Client: The target is a permuted papain-like amidase of the YaeF/YiiX, C92 family, from Bacillaceae.

Target sequence: MANVYILLTKTGTFFSQAIGLYTKEPYNHVSISIDKELTELYSFGRKKTCNPLRAGFVKENIQDGVYAKFPDTTCEVYALQVSKRQKEKIERTIRHFKQNKNDYRYNLLGIAAVPFGKSLERKYAYFCSQFVATVLKMAGIELWDKPLGLITPGEYRSTRLLQKVYEGPLSTYIATLTEEKPVSIQQKMIQV

Starting minibinder: MSEKIRRYMKHAASLASSYLGDDENASLTMKLSRSDSDPNKYSVKMKIKAGDGTITISVKFEID

Folding the sequences together gives this model.
Amino acid sequence: MANVYILLTKTGTFFSQAIGLYTKEPYNHVSISIDKELTELYSFGRKKTCNPLRAGFVKENIQDGVYAKFPDTTCEVYALQVSKRQKEKIERTIRHFKQNKNDYRYNLLGIAAVPFGKSLERKYAYFCSQFVATVLKMAGIELWDKPLGLITPGEYRSTRLLQKVYEGPLSTYIATLTEEKPVSIQQKMIQV
Amino acid sequence: MSEKIRRYMKHAASLASSYLGDDENASLTMKLSRSDSDPNKYSVKMKIKAGDGTITISVKFEID
Repeated sequence: MANVYILLTKTGTFFSQAIGLYTKEPYNHVSISIDKELTELYSFGRKKTCNPLRAGFVKENIQDGVYAKFPDTTCEVYALQVSKRQKEKIERTIRHFKQNKNDYRYNLLGIAAVPFGKSLERKYAYFCSQFVATVLKMAGIELWDKPLGLITPGEYRSTRLLQKVYEGPLSTYIATLTEEKPVSIQQKMIQV
Repeated sequence: MSEKIRRYMKHAASLASSYLGDDENASLTMKLSRSDSDPNKYSVKMKIKAGDGTITISVKFEID
């Protein structure tokens, strides 16, 4: 058996809402990682802040960009236990997105369809929670009995198959991993 | 306006806020409206401003 990891974060500290809608959801973004250290972390999002048309498949770097500038970014990290074959399928799917990243766009139309309960599943467009659910489904992992274009980041917190392994500031998670890298061979031999 | 649509608007707004990231100069508005000429037709308009760019997306549905 192997693991993949789900990262939930809160981004978008500035939000203008013409119709006065308010949300209290603690997290609004989800990413999938092949590793516990989150060095192979993928989602859909904006590529550049100055051009709203530049959004699509992204490899996220928790030591760089916005995460480096805002160390108080809060997160939850979940582990999903998968078979070795399922992990290979996840890796293959992610490789396909990486190799064809310029063909993919952010599914803003899909977000606009959510109010009507419509799942808009487009071949080359995803939003973050839709992308992660699609990657899992292509590996035979379906966490919900509903269309993938209606899955929100918050729903990842309530499925029994995901086990929370961390909650708190993202910078604290990273520091914990640095301090808790695999026990040295010397330490293992002494304690065994 | 249906409570179901209002609930789904909250979900859509949460997803859309992820798109903004931590850009203090970006903004998003979402507006739900009903057609003047056909009371069974609704639209969601999303307007996104970021940097020098503006995106307007309109999705229209007919509800029975």

Consultant: All structures and outcomes here are computed, and none has been tested by experiment.

Client: The first variant changes binder leucine 15 to isoleucine, leucine 28 to alanine and methionine 30 to tyrosine. Leu15 rests against target Ile111, Phe127 and Pro153; the others only graze the target. Is this an upgrade?

Consultant: No, a predicted downgrade. No reliable binding mode emerges, so contacts cannot identify the culprit. The starting design remains the parent, the one we build on.

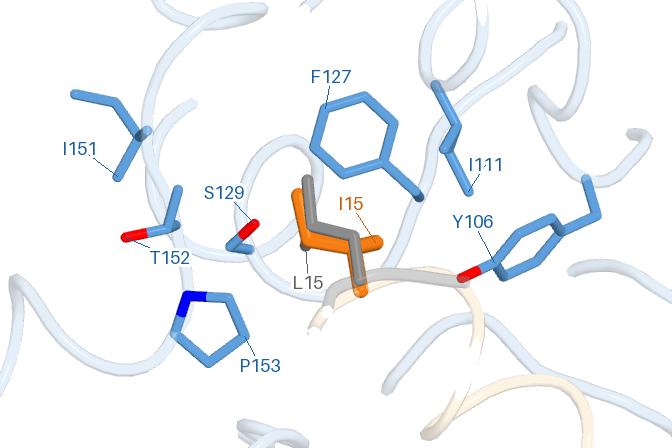
Leucine 15 to isoleucine near target Ile111, Phe127 and Pro153, with the old side chain gray, the new one orange and target residues blue. Here and below, any dashes link polar atoms that lie close in one sampled model; the discussion ignores those that don't recur across predictions.

Client: How does binder tyrosine 8 to asparagine with leucine 15 to histidine stack up? Tyr8 lies against target Val114, Pro115 and Gly117.

Consultant: Ahead in predicted binding, so it becomes the parent. Asn8 hydrogen-bonds to the backbone of target Pro115, while His15 still meets target Ile111 and Phe127. The new bond may help, but neither substitution is tested alone.

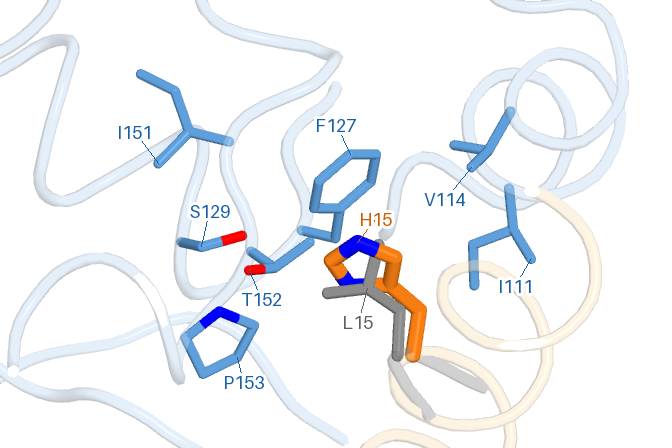
Leucine 15 to histidine beside target Ile111, Phe127 and Thr152.

Client: Rate binder serine 17 to leucine, tyrosine 19 to glutamine and tyrosine 42 to glutamine. On the target, Ser17 touches Phe15 and hydrogen-bonds to Asn28; Tyr19 meets Arg46, Tyr106 and Leu108 and bonds to Pro52's backbone; Tyr42 touches Phe116.

Consultant: It hurts predicted binding badly and is dropped. The complex cannot be modelled with confidence. Losing aromatic surface and the serine hydroxyl together may be too much.

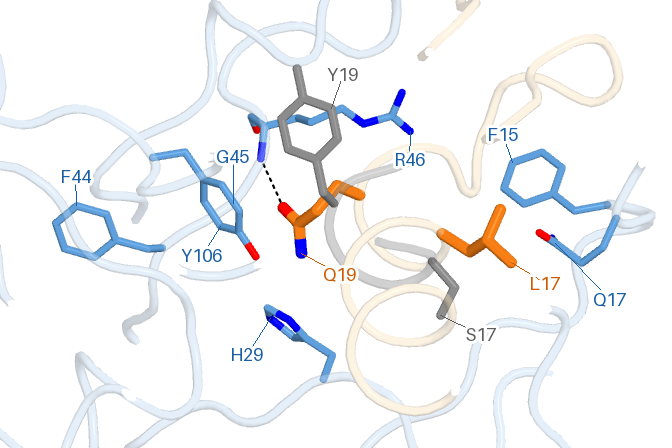
Tyrosine 19 to glutamine and serine 17 to leucine, with target Phe15, Arg46 and Tyr106.

Client: Explain what binder valine 44 to proline, glycine 51 to lysine and valine 59 to serine do. Val44 contacts target Ala112 and Phe116, Gly51 shares a backbone hydrogen bond with target Thr49, and Val59 brushes target Leu109 and Ala112.

Consultant: They severely impair predicted binding, so the parent stays. No dependable placement emerges. Proline may disrupt its strand, lysine may strain the loop, and serine suits a greasy surface poorly; any could contribute.

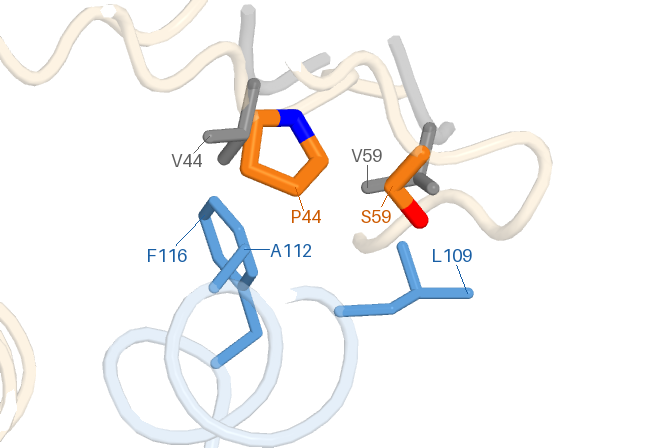
Valine 44 to proline and valine 59 to serine, with target Leu109, Ala112 and Phe116.

Client: Characterise binder aspartate 23 to glutamate. This loop residue nestles against target Arg46 and Thr49, forming a salt bridge with the arginine.

Consultant: Unfavourable: predicted binding suffers, and Asp23 stays. Glu23 keeps the salt bridge but loses the close packing, which gains elsewhere do not offset. The shorter acid probably fits more snugly.

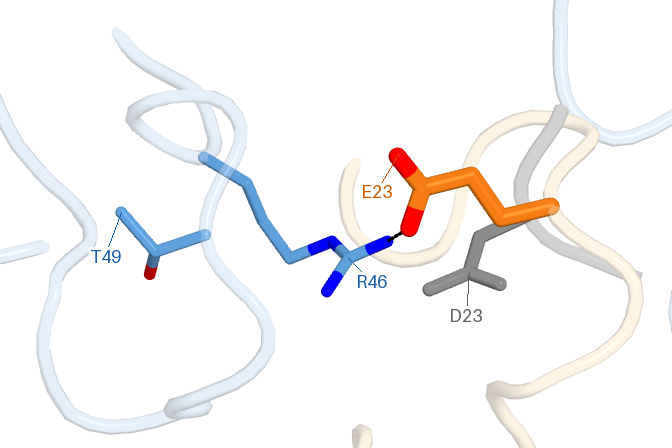
Aspartate 23 to glutamate beside target Arg46 and Thr49.

Client: Would you expect binder serine 14 to valine to loosen the hold? In the parent, this helix residue hardly reaches target Tyr27 and Asn28.

Consultant: No, the predicted hold tightens, making this the parent. Val14 settles against target Thr23, Glu25, Asn28 and Pro153, and binder Lys10 reaches target Tyr22. Valine's methyl groups probably fill space that serine leaves empty, even among polar neighbours.

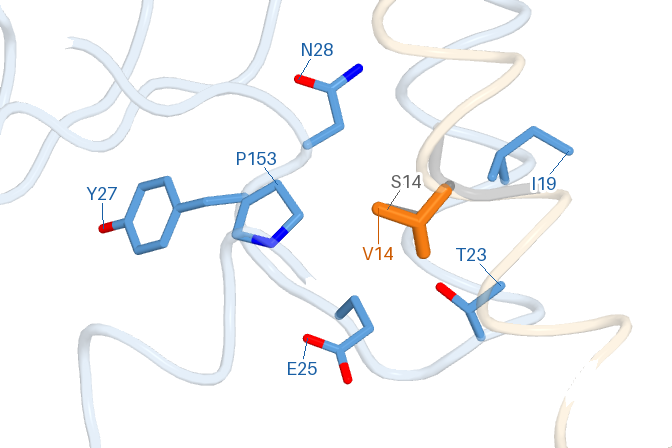
Serine 14 to valine among target Thr23, Glu25, Asn28 and Pro153.

Client: Is binder tyrosine 19 to phenylalanine with alanine 50 to isoleucine an upgrade? Tyr19 has the contacts described earlier, and Ala50 touches target Pro52.

Consultant: No, a predicted sideways move, which is not kept. Phe19 loses the hydrogen bond to target Pro52 but keeps the ring contacts, adds packing with Pro52 and Ala55, and bonds through its backbone to Arg46. Ile50 adds target Arg46 and Cys50. These gains may merely balance the losses.

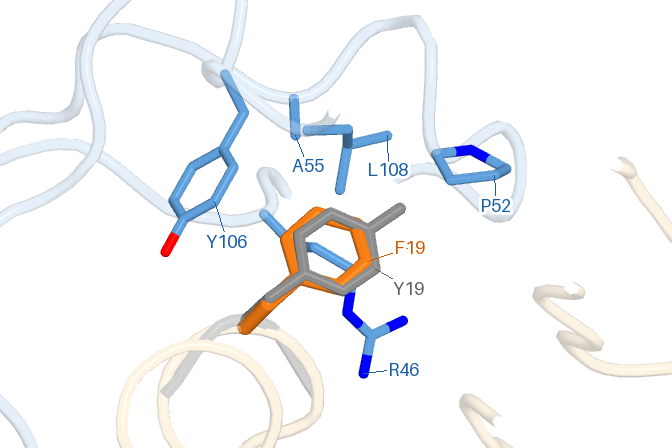
Tyrosine 19 to phenylalanine among target Arg46, Pro52, Ala55, Tyr106 and Leu108.

Client: How does binder leucine 20 to alanine, alanine 50 to phenylalanine and isoleucine 63 to leucine compare? They start against target Phe15, Pro52 and Phe116 respectively, and Leu20's backbone bonds to target Arg46.

Consultant: Behind the parent in predicted binding, so it is discarded. Phe50 and Leu63 keep their partners, but Ala20 loses both interactions. That lost hydrophobic cover is a plausible cause, though not isolated.

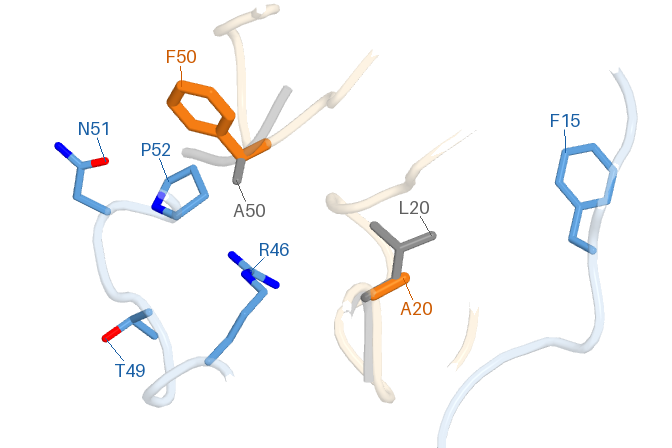
Alanine 50 to phenylalanine and leucine 20 to alanine, with target Phe15, Arg46 and Pro52.

Client: Rate binder tyrosine 19 to phenylalanine alone, removing the hydroxyl that bonds to target Pro52.

Consultant: Neutral in the predictions, so Tyr19 stays. The ring again sits among target Arg46, Pro52, Ala55, Tyr106 and Leu108, suggesting that it matters more than the hydroxyl.

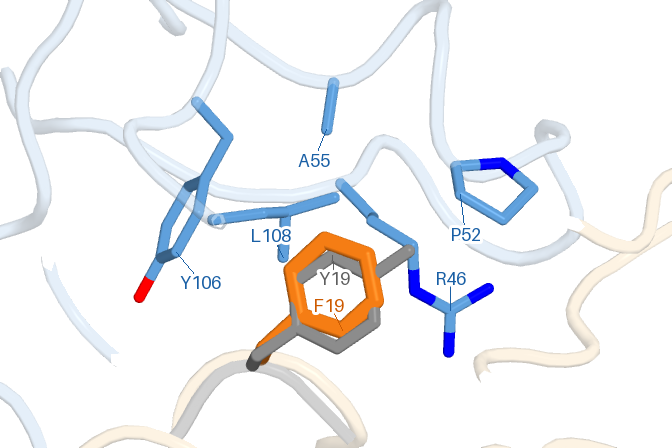
Tyrosine 19 to phenylalanine, with target Arg46, Pro52, Tyr106 and Leu108.

Client: What does binder glutamate 62 to lysine do? Glu62 only skims target Lys118.

Consultant: It leaves predicted binding about unchanged and is not adopted. Lys62 finds no consistent partner, so this charge probably lies too far out to matter.

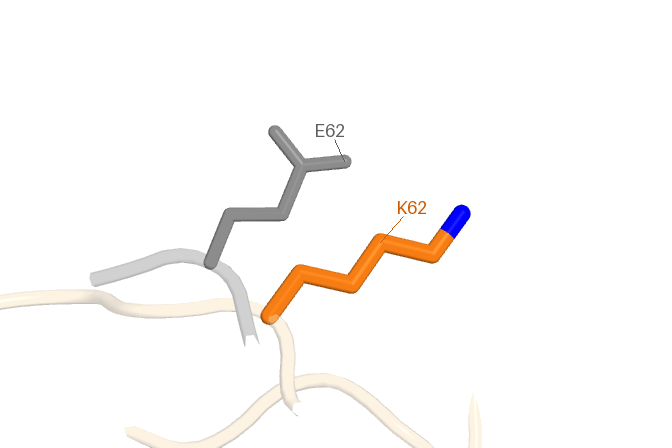
Glutamate 62 to lysine, with no target residue close enough to draw.

Client: Characterise binder glutamate 24 to isoleucine, isoleucine 48 to valine and valine 59 to methionine. On the target, Glu24 grazes Thr13, Ile48 contacts Leu108, and Val59 now rests on Leu109.

Consultant: Favourable: predicted binding improves, and this becomes the parent. Ile24 leans on target Thr13, Val48 switches to Pro52, and Met59 stays with Leu109. Better nonpolar fit is a likely reason, but the credit cannot be divided.

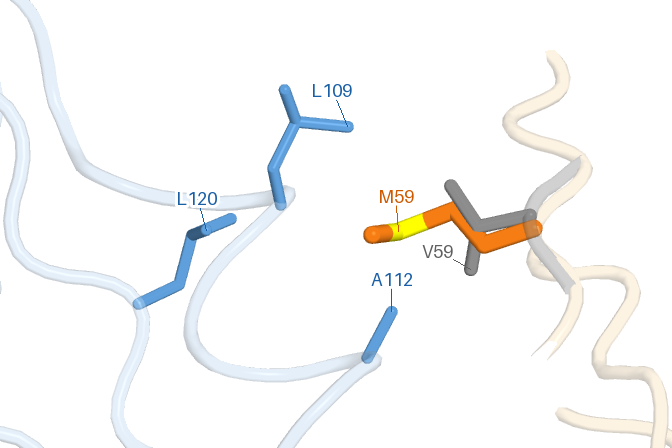
Valine 59 to methionine near target Leu109, Ala112 and Leu120.

Client: Would binder alanine 13 to valine, tyrosine 42 to histidine and isoleucine 63 to valine loosen the hold? Ala13 is just within reach of target Ile19; the others touch target Phe116.

Consultant: No, the predicted hold is much the same, and the parent stands. Val13 engages target Ile19, Tyr22 and Thr23, while His42 and Val63 retain Phe116. The smaller side chains could offset that gain, or each change may matter little.

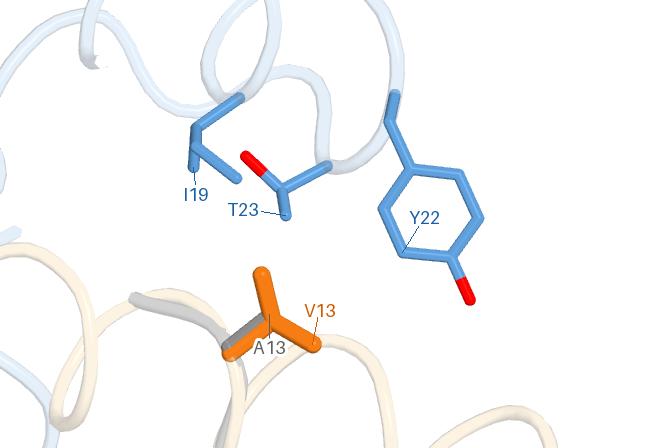
Alanine 13 to valine beside target Ile19, Tyr22 and Thr23.

Client: Is binder serine 17 to asparagine, serine 18 to asparagine and aspartate 22 to proline an upgrade? On the target, both serines hydrogen-bond to Asn28, Ser17 touches Ile19, and Ser18 also bonds to His29. Asp22 meets Gly12, Val66 and Phe70 and forms a salt bridge with Lys69.

Consultant: No, a predicted downgrade, so it is set aside. Asn18 keeps its bonds and adds one to target Tyr106, but Asn17 loses its bond and Pro22 gives up the salt bridge. Those losses may outweigh the gain.

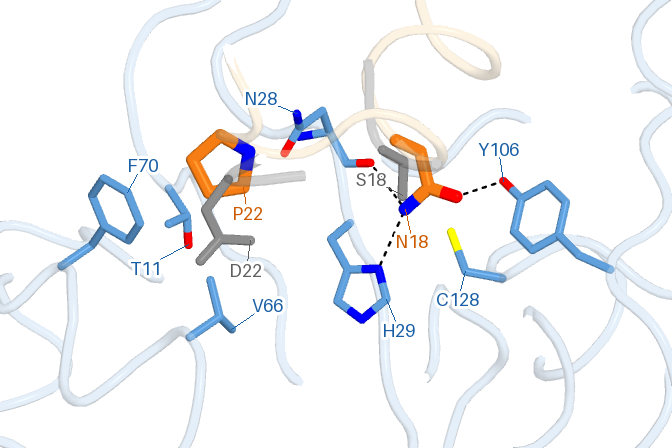
Serine 18 to asparagine and aspartate 22 to proline, with target Asn28, His29, Val66, Phe70 and Tyr106.

Client: How does binder glycine 53 to tryptophan stack up? Gly53 has only glancing contact with target Cys50, Asn51 and Pro52.

Consultant: Roughly level in predicted binding, so Gly53 stays. Trp53 lies against target Asn51 and Pro52, but binder Lys10 and Ser17 lose packing. The added bulk seems to trade some contacts for others.

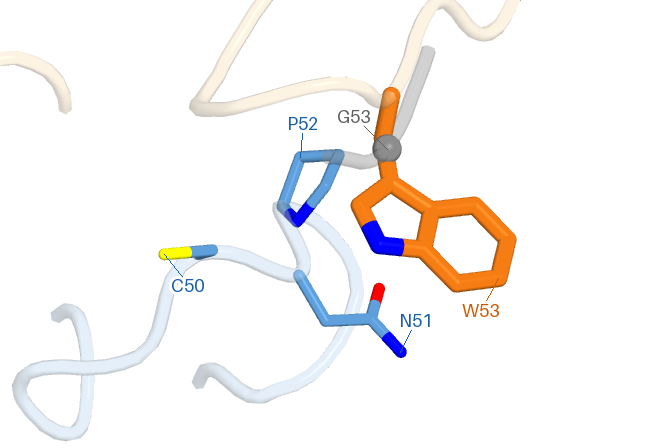
Glycine 53 to tryptophan beside target Cys50, Asn51 and Pro52.

Client: Rate binder tyrosine 19 to phenylalanine in the current parent, where Tyr19 still bonds to target Pro52 and meets Arg46, Tyr106 and Leu108.

Consultant: Predicted neutral again, and not kept. Phe19 preserves the ring contacts and adds packing with target Pro52 and Ala55, which may compensate for the missing hydroxyl.

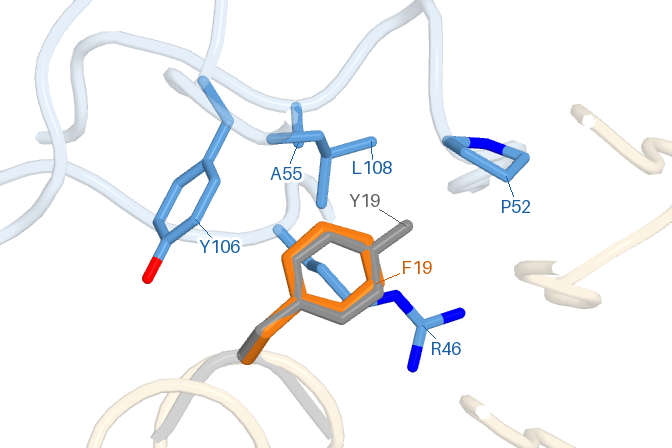
Tyrosine 19 to phenylalanine, surrounded by target Arg46, Pro52, Ala55, Tyr106 and Leu108.

Client: Which design is best overall?

Consultant: The one carrying Asn8, Val14, His15, Ile24, Val48 and Met59. Its modelled interface is confident, and its predicted binding is far better than the starting design's.

Final sequence: MSEKIRRNMKHAAVHASSYLGDDINASLTMKLSRSDSDPNKYSVKMKVKAGDGTITISMKFEID

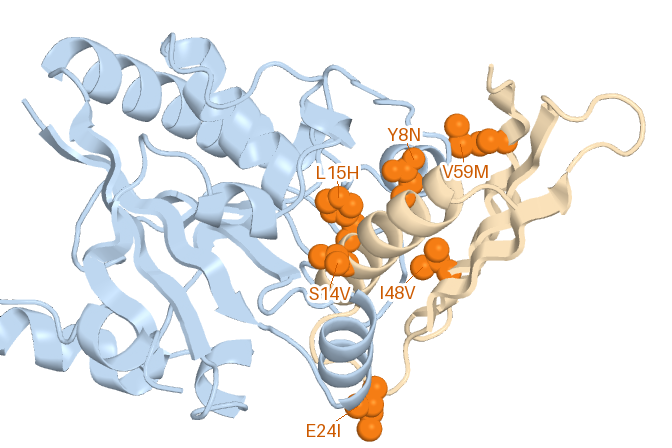
The final complex, with the target pale blue, the binder pale orange and side chains that differ from the start as orange spheres.

Client: What does this target want from a binder?

Consultant: Along the binder's helix, the predictions favor valine at 14, the only gain traced to a single substitution, and an aromatic ring at 19, with or without its hydroxyl, facing target Arg46, Tyr106 and Leu108. Less certainly, they favor the Asn8 and His15 pair, small hydrogen-bonding residues at 17 and 18 beside target Asn28 and His29, and leucine at 20 against target Phe15.

In the following loop, they favor aspartate over glutamate at 23 for target Arg46, and probably an acid at 22 for target Lys69. The best model also sets binder Ile24 against target Thr13, and spreads hydrophobic strand residues, including Val44, Val48, Met59 and Phe61, over target Pro52, Leu109 and Phe116.

Extra bulk at binder position 53 or reversed charge at 62 brings no predicted benefit. Avoid combinations that strip aromatic contacts or put proline and polar residues into the hydrophobic strands, since these give the largest predicted losses.